Researcher: The starting design is a 64-residue minibinder: MSEPVKETIAFFYEVFDLFDAQIAEVKKSDDLSEEDKERIVKNLTDLHNTLEDAKDTIISAVKN

Its target is an Acb2/Tad1 hairpin domain-containing protein: MSTHEGLPVAGYKPQSGEALAVVNGNKWLEELLLRRLDVLAADPAIDKRWLQIGRTAIEQGFMAVNRAVFQPGRAEIEADPAAVFTELGKLFGEVA

Structure prediction before any mutation:
Amino acid sequence: MSTHEGLPVAGYKPQSGEALAVVNGNKWLEELLLRRLDVLAADPAIDKRWLQIGRTAIEQGFMAVNRAVFQPGRAEIEADPAAVFTELGKLFGEVA
Amino acid sequence: MSEPVKETIAFFYEVFDLFDAQIAEVKKSDDLSEEDKERIVKNLTDLHNTLEDAKDTIISAVKN
């Protein structure tokens, strides 16, 4: 039986079925809203700069809700930034 | 106001009704701790308010 095999994500915890339903439902709602805004973007009465501001706010709001549902904590890392950058170099394959 | 704008506003109100239903479902959950419920409800409420502001911003984009 295969589960997701990605690296454990710091601060991540298992999600309940209802939490997953909230996120999935909101992904669908976000797509519908963005498609609605795509239709609106073709209207010559609409200032596209202001429309983009509204679109970005929507995208950021959904991103924040998904984060809140999954509740990632802050990662526990060493206090020394240089040590953390060294470990990141190893993780990202930059030792060469 | 144009018909696409009116349709978009109506669409936002339908979404708002779905957020109210979603919040009620979260509050009734047996899967979620009370702390999780409070966090999720707060963030759904904040998203609802963000969508209200986005709707108002989009209405302000109408050149009249």
């Amino acid at each position: 039986m295969s589960t997701h095999e990605g690296l454990p994500v710091a601060g991540y915890k298992p999600q309940s079925g209802e939490a997953l339903a909230v996120v999935n439902g909101n992904k669908w709602l976000e797509e519908l809203l963005l498609r609605r805004l795509d239709v609106l973007a073709a209207d010559p009465a609409i200032d596209k700069r202001w429309l983009q501001i509204g679109r970005t706010a929507i995208e950021q709001g959904f991103m924040a809700v998904n984060r809140a549902v999954f509740q990632p904590g802050r990662a526990e890392i060493e206090a020394d930034p240089a040590a953390v950058f060294t470990e990141l170099g190893k993780l990202f394959g930059e030792v060469a | 106001m144009s018909e696409p704008v009116k349709e978009t506003i109506a669409f936002f109100y339908e979404v708002f009704d779905l957020f109210d239903a979603q919040i009620a479902e979260v509050k009734k959950s047996d899967d979620l701790s009370e702390e999780d419920k409070e966090r999720i409800v707060k963030n759904l409420t904040d998203l609802h308010n963000t969508l209200e502001d986005a709707k108002d911003t989009i209405i302000s984009a109408v050149k009249n």

How does the binder sit?

Modeller: Its two helices cover a hydrophobic stretch including target Leu33, Ile58, Phe62 and Val65, flanked by polar contacts to target Asn26 and Arg36. All structures and effects of substitutions here are computed predictions, not measurements. Residues are the binder's unless marked as the target's.

Researcher: Gln22 hydrogen-bonds to target Asn26, and Thr57 rests against target Trp50. Could p.Gln22Leu with p.Thr57Val weaken the interaction?

Modeller: Yes, weakening is predicted, so the start stays. No reliable pose emerges; losing polar groups may matter, but neither substitution is isolated.

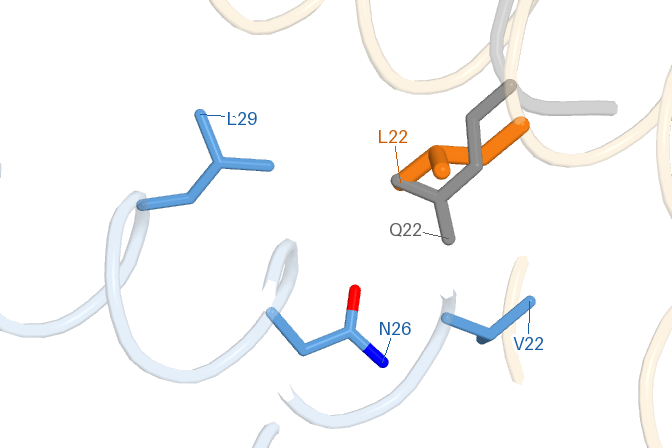
Substitution p.Gln22Leu (old side chain gray, new orange) with target Val22, Asn26 and Leu29 (blue). In every panel, a dashed line is a polar contact in that particular model; the discussion ignores those that don't recur across predictions.

Researcher: Asn43, in the second helix, touches target Ala68. Does binding get worse or better with p.Asn43Ala?

Modeller: Far better, by prediction, making this the best design so far. Ala43 and Leu44 both meet target Val65, suggesting that a small nonpolar residue lets the helix settle closer.

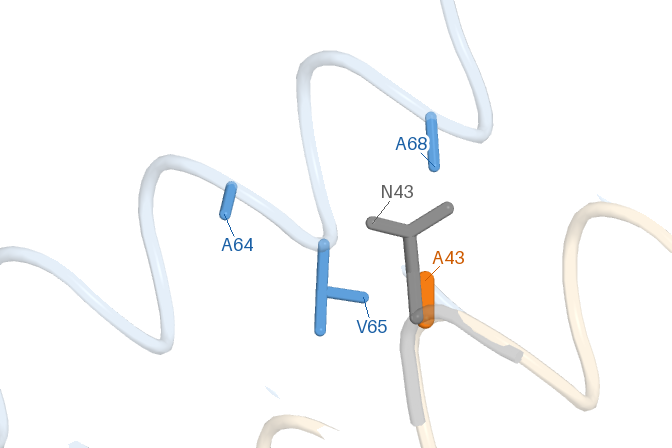
Substitution p.Asn43Ala with target Ala64, Val65 and Ala68.

Researcher: Pro4 grazes target Leu40 and Asp43, while Gln22 still bonds to target Asn26. What is the impact of p.Pro4Asn with p.Gln22Leu?

Modeller: Predicted binding strength decreases. Asn4 hydrogen-bonds to target Asp43 and Leu22 meets target Val22, but losing Gln22's bond and Leu44's packing may outweigh that.

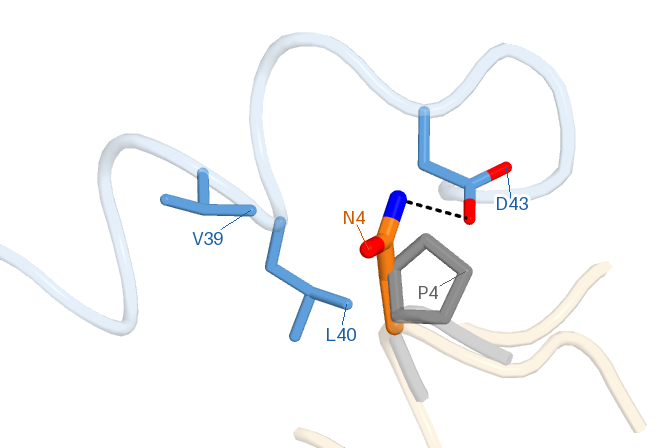
Substitution p.Pro4Asn with target Val39, Leu40 and Asp43.

Researcher: Arg39 hydrogen-bonds to target Gln71 and the backbone of target Ala68; Ile40 contacts target Val69. How does p.Arg39His with p.Ile40Phe rank against the best design so far?

Modeller: The mutant is predicted weaker. Phe40 additionally reaches target Ala19, but the shorter His39 merely touches target Gln71, so arginine's hydrogen bonds may be missed.

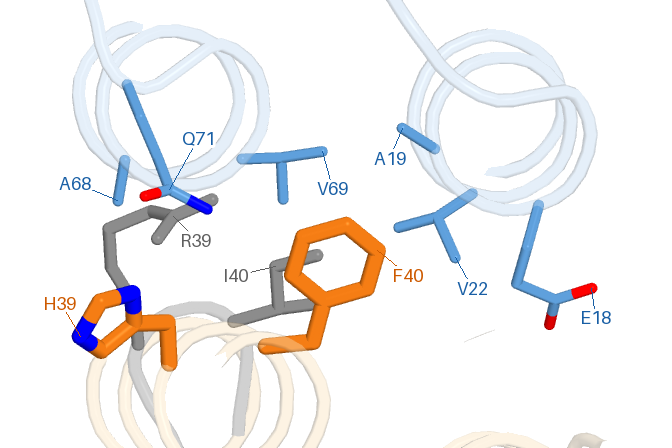
Substitutions p.Ile40Phe and p.Arg39His with target Ala19, Ala68, Val69 and Gln71.

Researcher: Loop residue Asp31 skims target Glu18, and Leu44 contacts target Val65. Say we introduce p.Asp31Lys and p.Leu44Met: gain, loss or no real change?

Modeller: A predicted loss. Lys31 meets the oppositely charged target Glu18, but Met44 leaves target Val65 and Gln22 loses its hydrogen bond, which plausibly costs more.

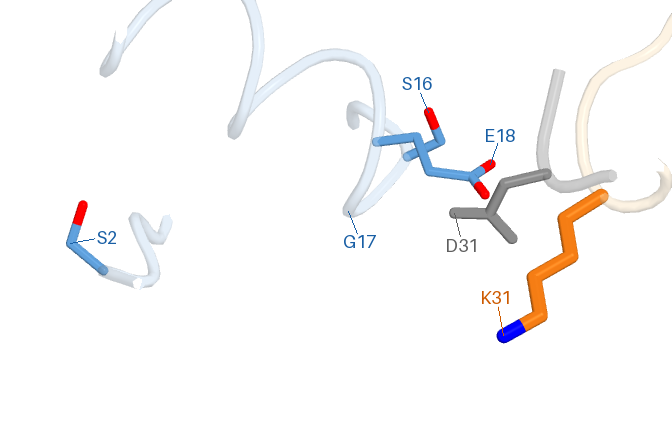
Substitution p.Asp31Lys with target Ser16, Gly17 and Glu18.

Researcher: Ile40 contacts target Val69; Ala61 touches target Trp50 and shares a backbone hydrogen bond with target Asp47. Hypothetically, would p.Ile40Gly with p.Ala61Leu be worse or better?

Modeller: Far worse in the prediction, with no dependable pose. Glycine may sacrifice packing and helix stability, though leucine's bulk could also contribute.

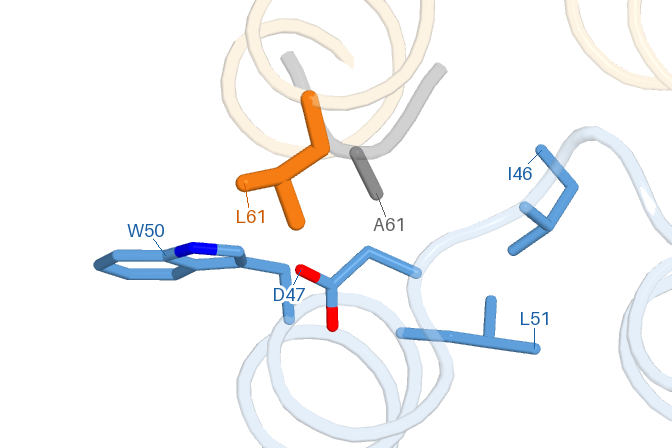
Substitution p.Ala61Leu, overlaid on the earlier pose, with target Asp47 and Trp50.

Researcher: Phe19, in the first helix, lies against target Leu29. Could p.Phe19Ile weaken the interaction?

Modeller: Unlikely; predicted binding stays similar, and Phe19 is retained. Ile19 only brushes target Leu29 and Gln22's bond disappears, but new contacts, including Leu51 against target Phe62, may compensate.

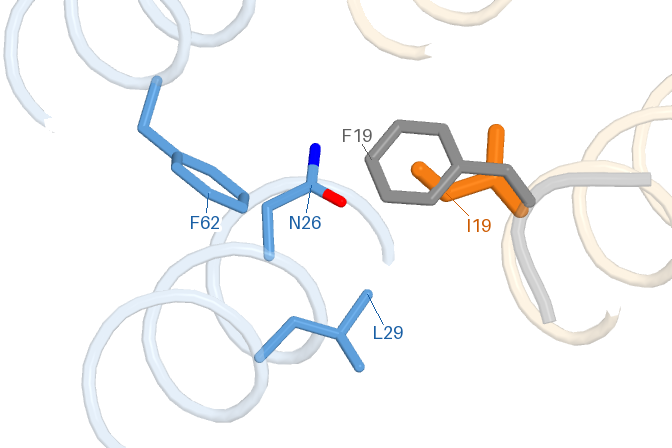
Substitution p.Phe19Ile with target Asn26, Leu29 and Phe62.

Researcher: Pro4 grazes target Leu40 and Asp43, and Val15 contacts target Leu33. Is binding worse or better with p.Pro4Arg and p.Val15Ile?

Modeller: Neither, by prediction, so neither is kept. Arg4 reaches target Val39 and Ile15 keeps valine's contact. Glu7's salt bridge to target Arg36 disappears, suggesting it is dispensable.

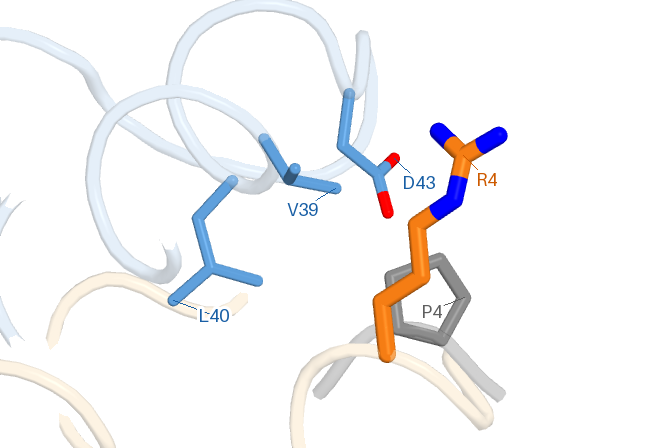
Substitution p.Pro4Arg with target Val39, Leu40 and Asp43.

Researcher: The best design so far retains that bridge, and its Val26 scarcely reaches target Val22. What does p.Glu7Trp with p.Val26Tyr do?

Modeller: Predicted binding strength drops sharply. Two bulky aromatics may crowd the interface, but without a trustworthy pose that is conjecture.

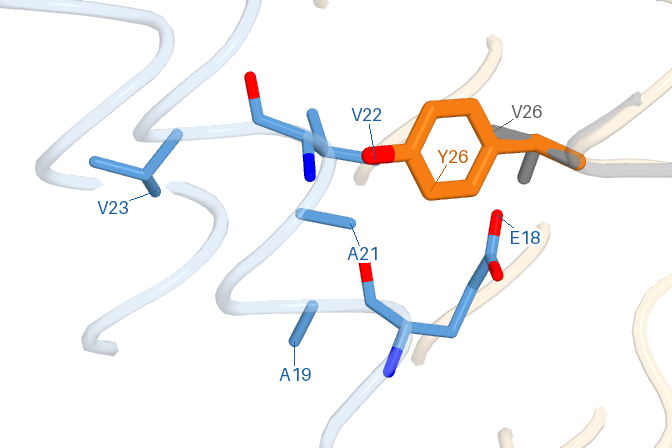
Substitution p.Val26Tyr, overlaid on the earlier pose, with target Glu18, Ala19 and Val22.

Researcher: Leu18 brushes target Leu29, while Ala61 meets target Asp47 and Trp50. Which binds more strongly, p.Leu18Lys with p.Ala61His or the best design so far?

Modeller: The mutant is predicted stronger, and both substitutions carry forward. Lys18 lies against target Leu29; His61 keeps target Trp50 but loses the backbone bond. Added packing, including Ala54 on target Gly54 and Val62 on target Ala45, may explain the pair's gain.

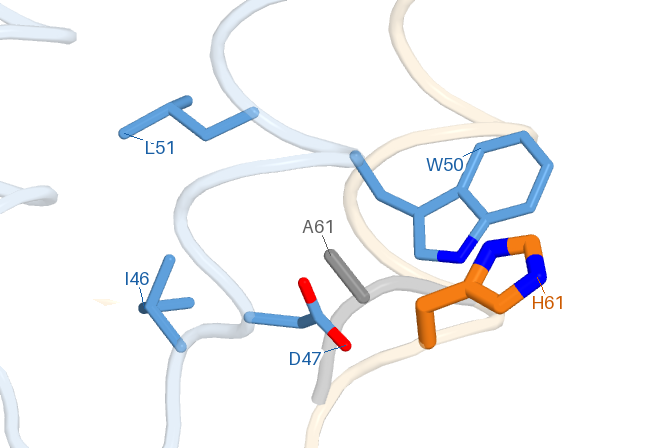
Substitution p.Ala61His with target Ile46, Asp47, Trp50 and Leu51.

Researcher: Phe11 contacts target Leu32, Leu33 and Arg36; Phe19 now contacts target Leu29 and Phe62. Say we introduce p.Phe11Val and p.Phe19Ile: gain, loss or no real change?

Modeller: A predicted gain, and both carry forward. Val11 keeps target Leu32 and Arg36, Ile19 skims target Leu29, and Gln22 gains a bond to target Val22's backbone. Less bulk may seat the helix better. The earlier neutral p.Phe19Ile points toward Val11, although the background differs.

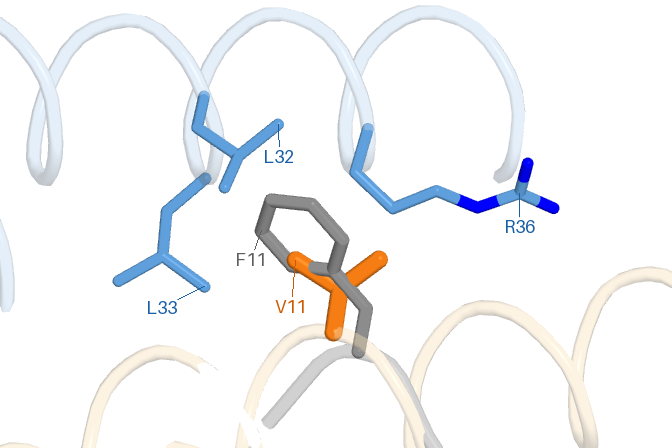
Substitution p.Phe11Val with target Leu32, Leu33 and Arg36.

Researcher: Val11 touches target Leu32 and Arg36, while Ile59 has no steady partner. Would p.Val11Thr with p.Ile59Met be worse or better?

Modeller: Neither, as modelled, so the design stands. Thr11 keeps those contacts, probably because it matches valine's shape, and hydrogen-bonds to target Arg36. Met59 only grazes target Leu40.

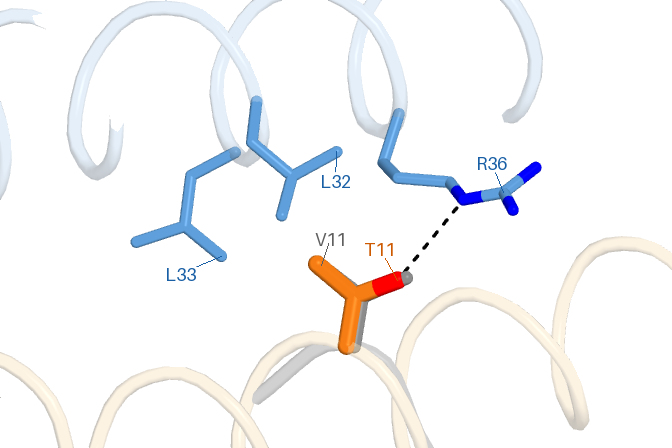
Substitution p.Val11Thr with target Leu32, Leu33 and Arg36.

Researcher: Val15 contacts target Leu29 and Leu33; binder Ile58 nestles against target Leu37, Leu51 and Gly54. Could p.Val15Ile with p.Ile58Phe weaken the interaction?

Modeller: Yes, a large loss is predicted. Ile15 keeps its partners, whereas Phe58 trades target Leu37 and Gly54 for target Leu40 and Ile46. Since an earlier pair tolerates Ile15, an ill-fitting ring is the likelier cause, though not isolated.

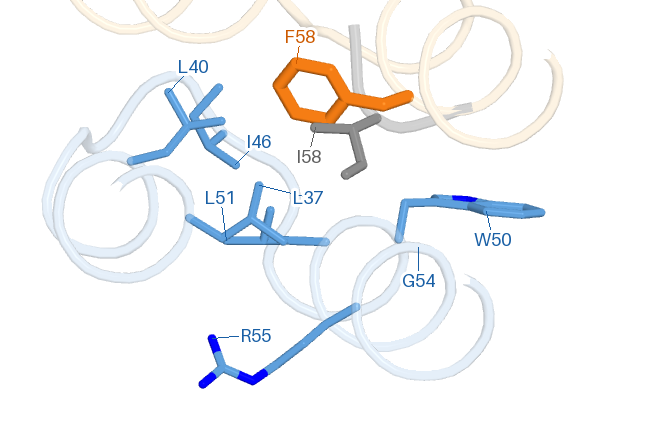
Substitution p.Ile58Phe with target Leu37, Leu40, Ile46, Leu51 and Gly54.

Researcher: Ala43 touches target Val65, and binder Leu51 spans target Leu33, Ile58 and Phe62. Does binding get worse or better with p.Ala43Met and p.Leu51Ile?

Modeller: Worse is expected. Met43 adds target Ala68, but Ile51 keeps only target Phe62. Thinner central packing, renewed bulk at 43, or both could be responsible.

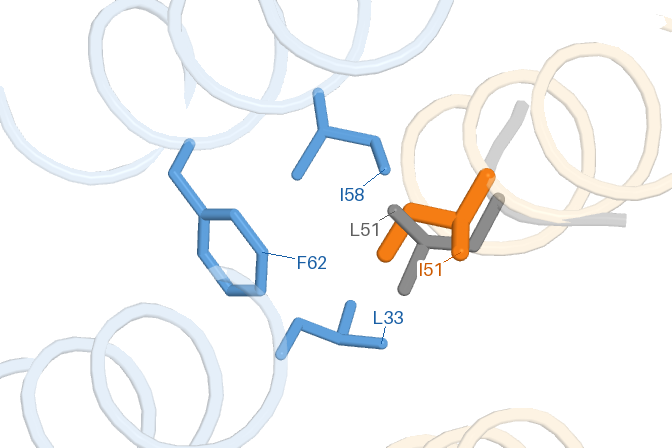
Substitution p.Leu51Ile with target Leu33, Ile58 and Phe62.

Researcher: Thr8 hydrogen-bonds to target Arg36 and touches target Leu40; Gln22 bonds to target Val22 and Asn26. What is the impact of p.Thr8Lys with p.Gln22Ile?

Modeller: Computed binding falls steeply, leaving no credible pose. Lysine may repel target Arg36, and isoleucine's side chain cannot replace glutamine's hydrogen bonds.

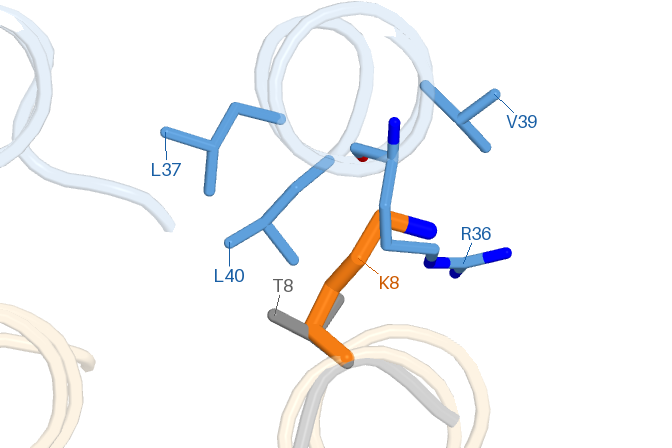
Substitution p.Thr8Lys, overlaid on the earlier pose, with target Arg36 and Leu40.

Researcher: Val15 sits against target Leu29 and Leu33. How does p.Val15Phe rank against the best design so far?

Modeller: The mutant is predicted weaker. Phe15 additionally reaches target Leu32, but Val11 loses that contact and Gln22 loses its bond to the target backbone, suggesting the ring displaces the helix.

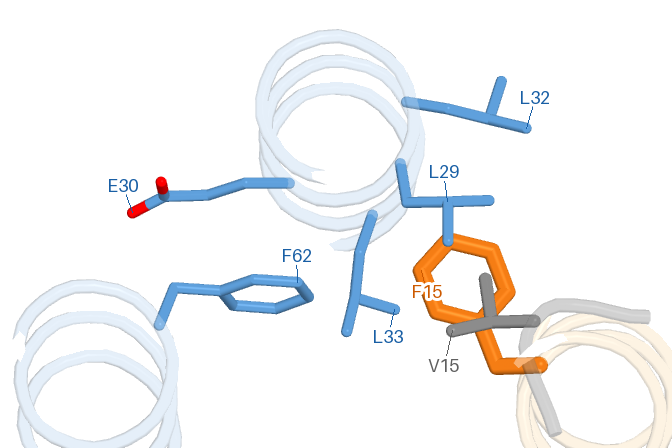
Substitution p.Val15Phe with target Leu29, Leu32 and Leu33.

Researcher: Pro4's backbone bonds to target Arg36, and binder Ile58 contacts target Leu37, Leu51 and Gly54. Say we introduce p.Pro4Ile and p.Ile58Trp: gain, loss or no real change?

Modeller: A large predicted loss, with no reliable placement. Tryptophan may overfill the site, echoing the Phe58 mutant, though Ile4 could contribute.

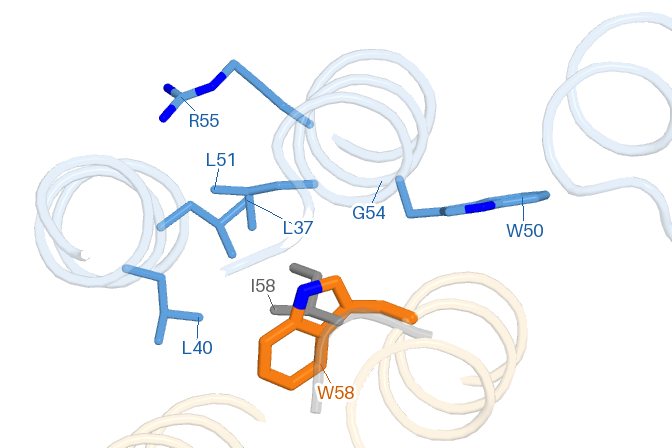
Substitution p.Ile58Trp with target Leu37, Leu51 and Gly54.

Researcher: Val5 skims target Leu40, Asp43 and Ile46, while Ala21 lacks a steady contact. Would p.Val5Ile with p.Ala21Glu be worse or better?

Modeller: Neither, by prediction, so they are not kept. Ile5 settles against target Ile46 and Glu21 remains unengaged, suggesting both positions are peripheral.

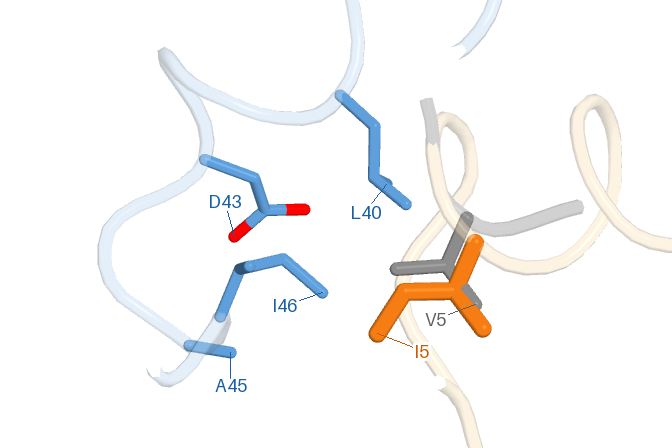
Substitution p.Val5Ile with target Leu40, Asp43 and Ile46.

Researcher: Glu7 forms a salt bridge with target Arg36. Could p.Glu7Gln weaken the interaction?

Modeller: Unlikely; modelled binding stays similar, and Glu7 remains. Gln7 hydrogen-bonds to the same arginine, so a neutral polar partner appears sufficient.

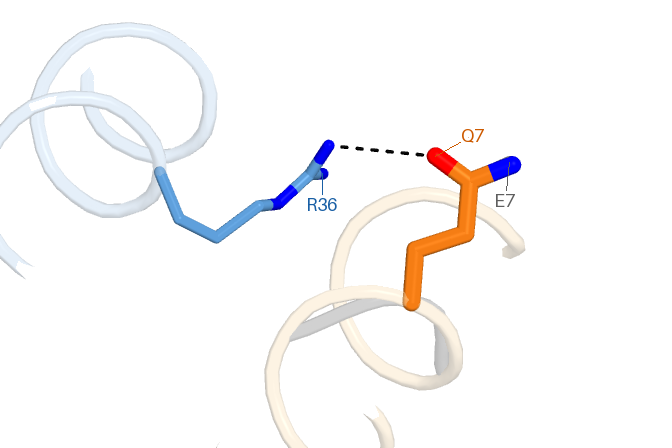
Substitution p.Glu7Gln with target Arg36.

Researcher: Which design is best overall?

Modeller: The one combining p.Phe11Val, p.Leu18Lys, p.Phe19Ile, p.Asn43Ala and p.Ala61His, which has a confidently modelled interface and far better predicted binding than the start: MSEPVKETIAVFYEVFDKIDAQIAEVKKSDDLSEEDKERIVKALTDLHNTLEDAKDTIISHVKN

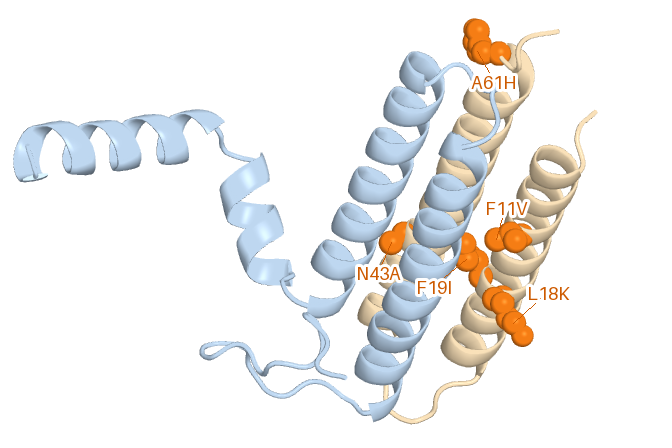
The final complex, with the target pale blue, the binder pale orange and side chains differing from the start as orange spheres.

Researcher: What does this target want from a binder?

Modeller: The predictions favor close hydrophobic packing without excess bulk. The clearest case is small Ala43 against target Val65. They also favor compact residues at 11 and 15, aliphatic Ile40, Leu44, Leu51 and Ile58, and Lys18 with His61 as a pair. Phe12 and Leu47 pack centrally but are not varied here.

Around that core, they favor hydrogen bonds from Thr8 to target Arg36, Gln22 to target Asn26, and Arg39 to target Ala68's backbone, while position 7 accepts glutamate or glutamine. They argue against aromatic rings at 15 and 58, hydrophobic replacements at 22, lysine at 8 and glycine at 40, although of these only phenylalanine at 15 is assessed alone.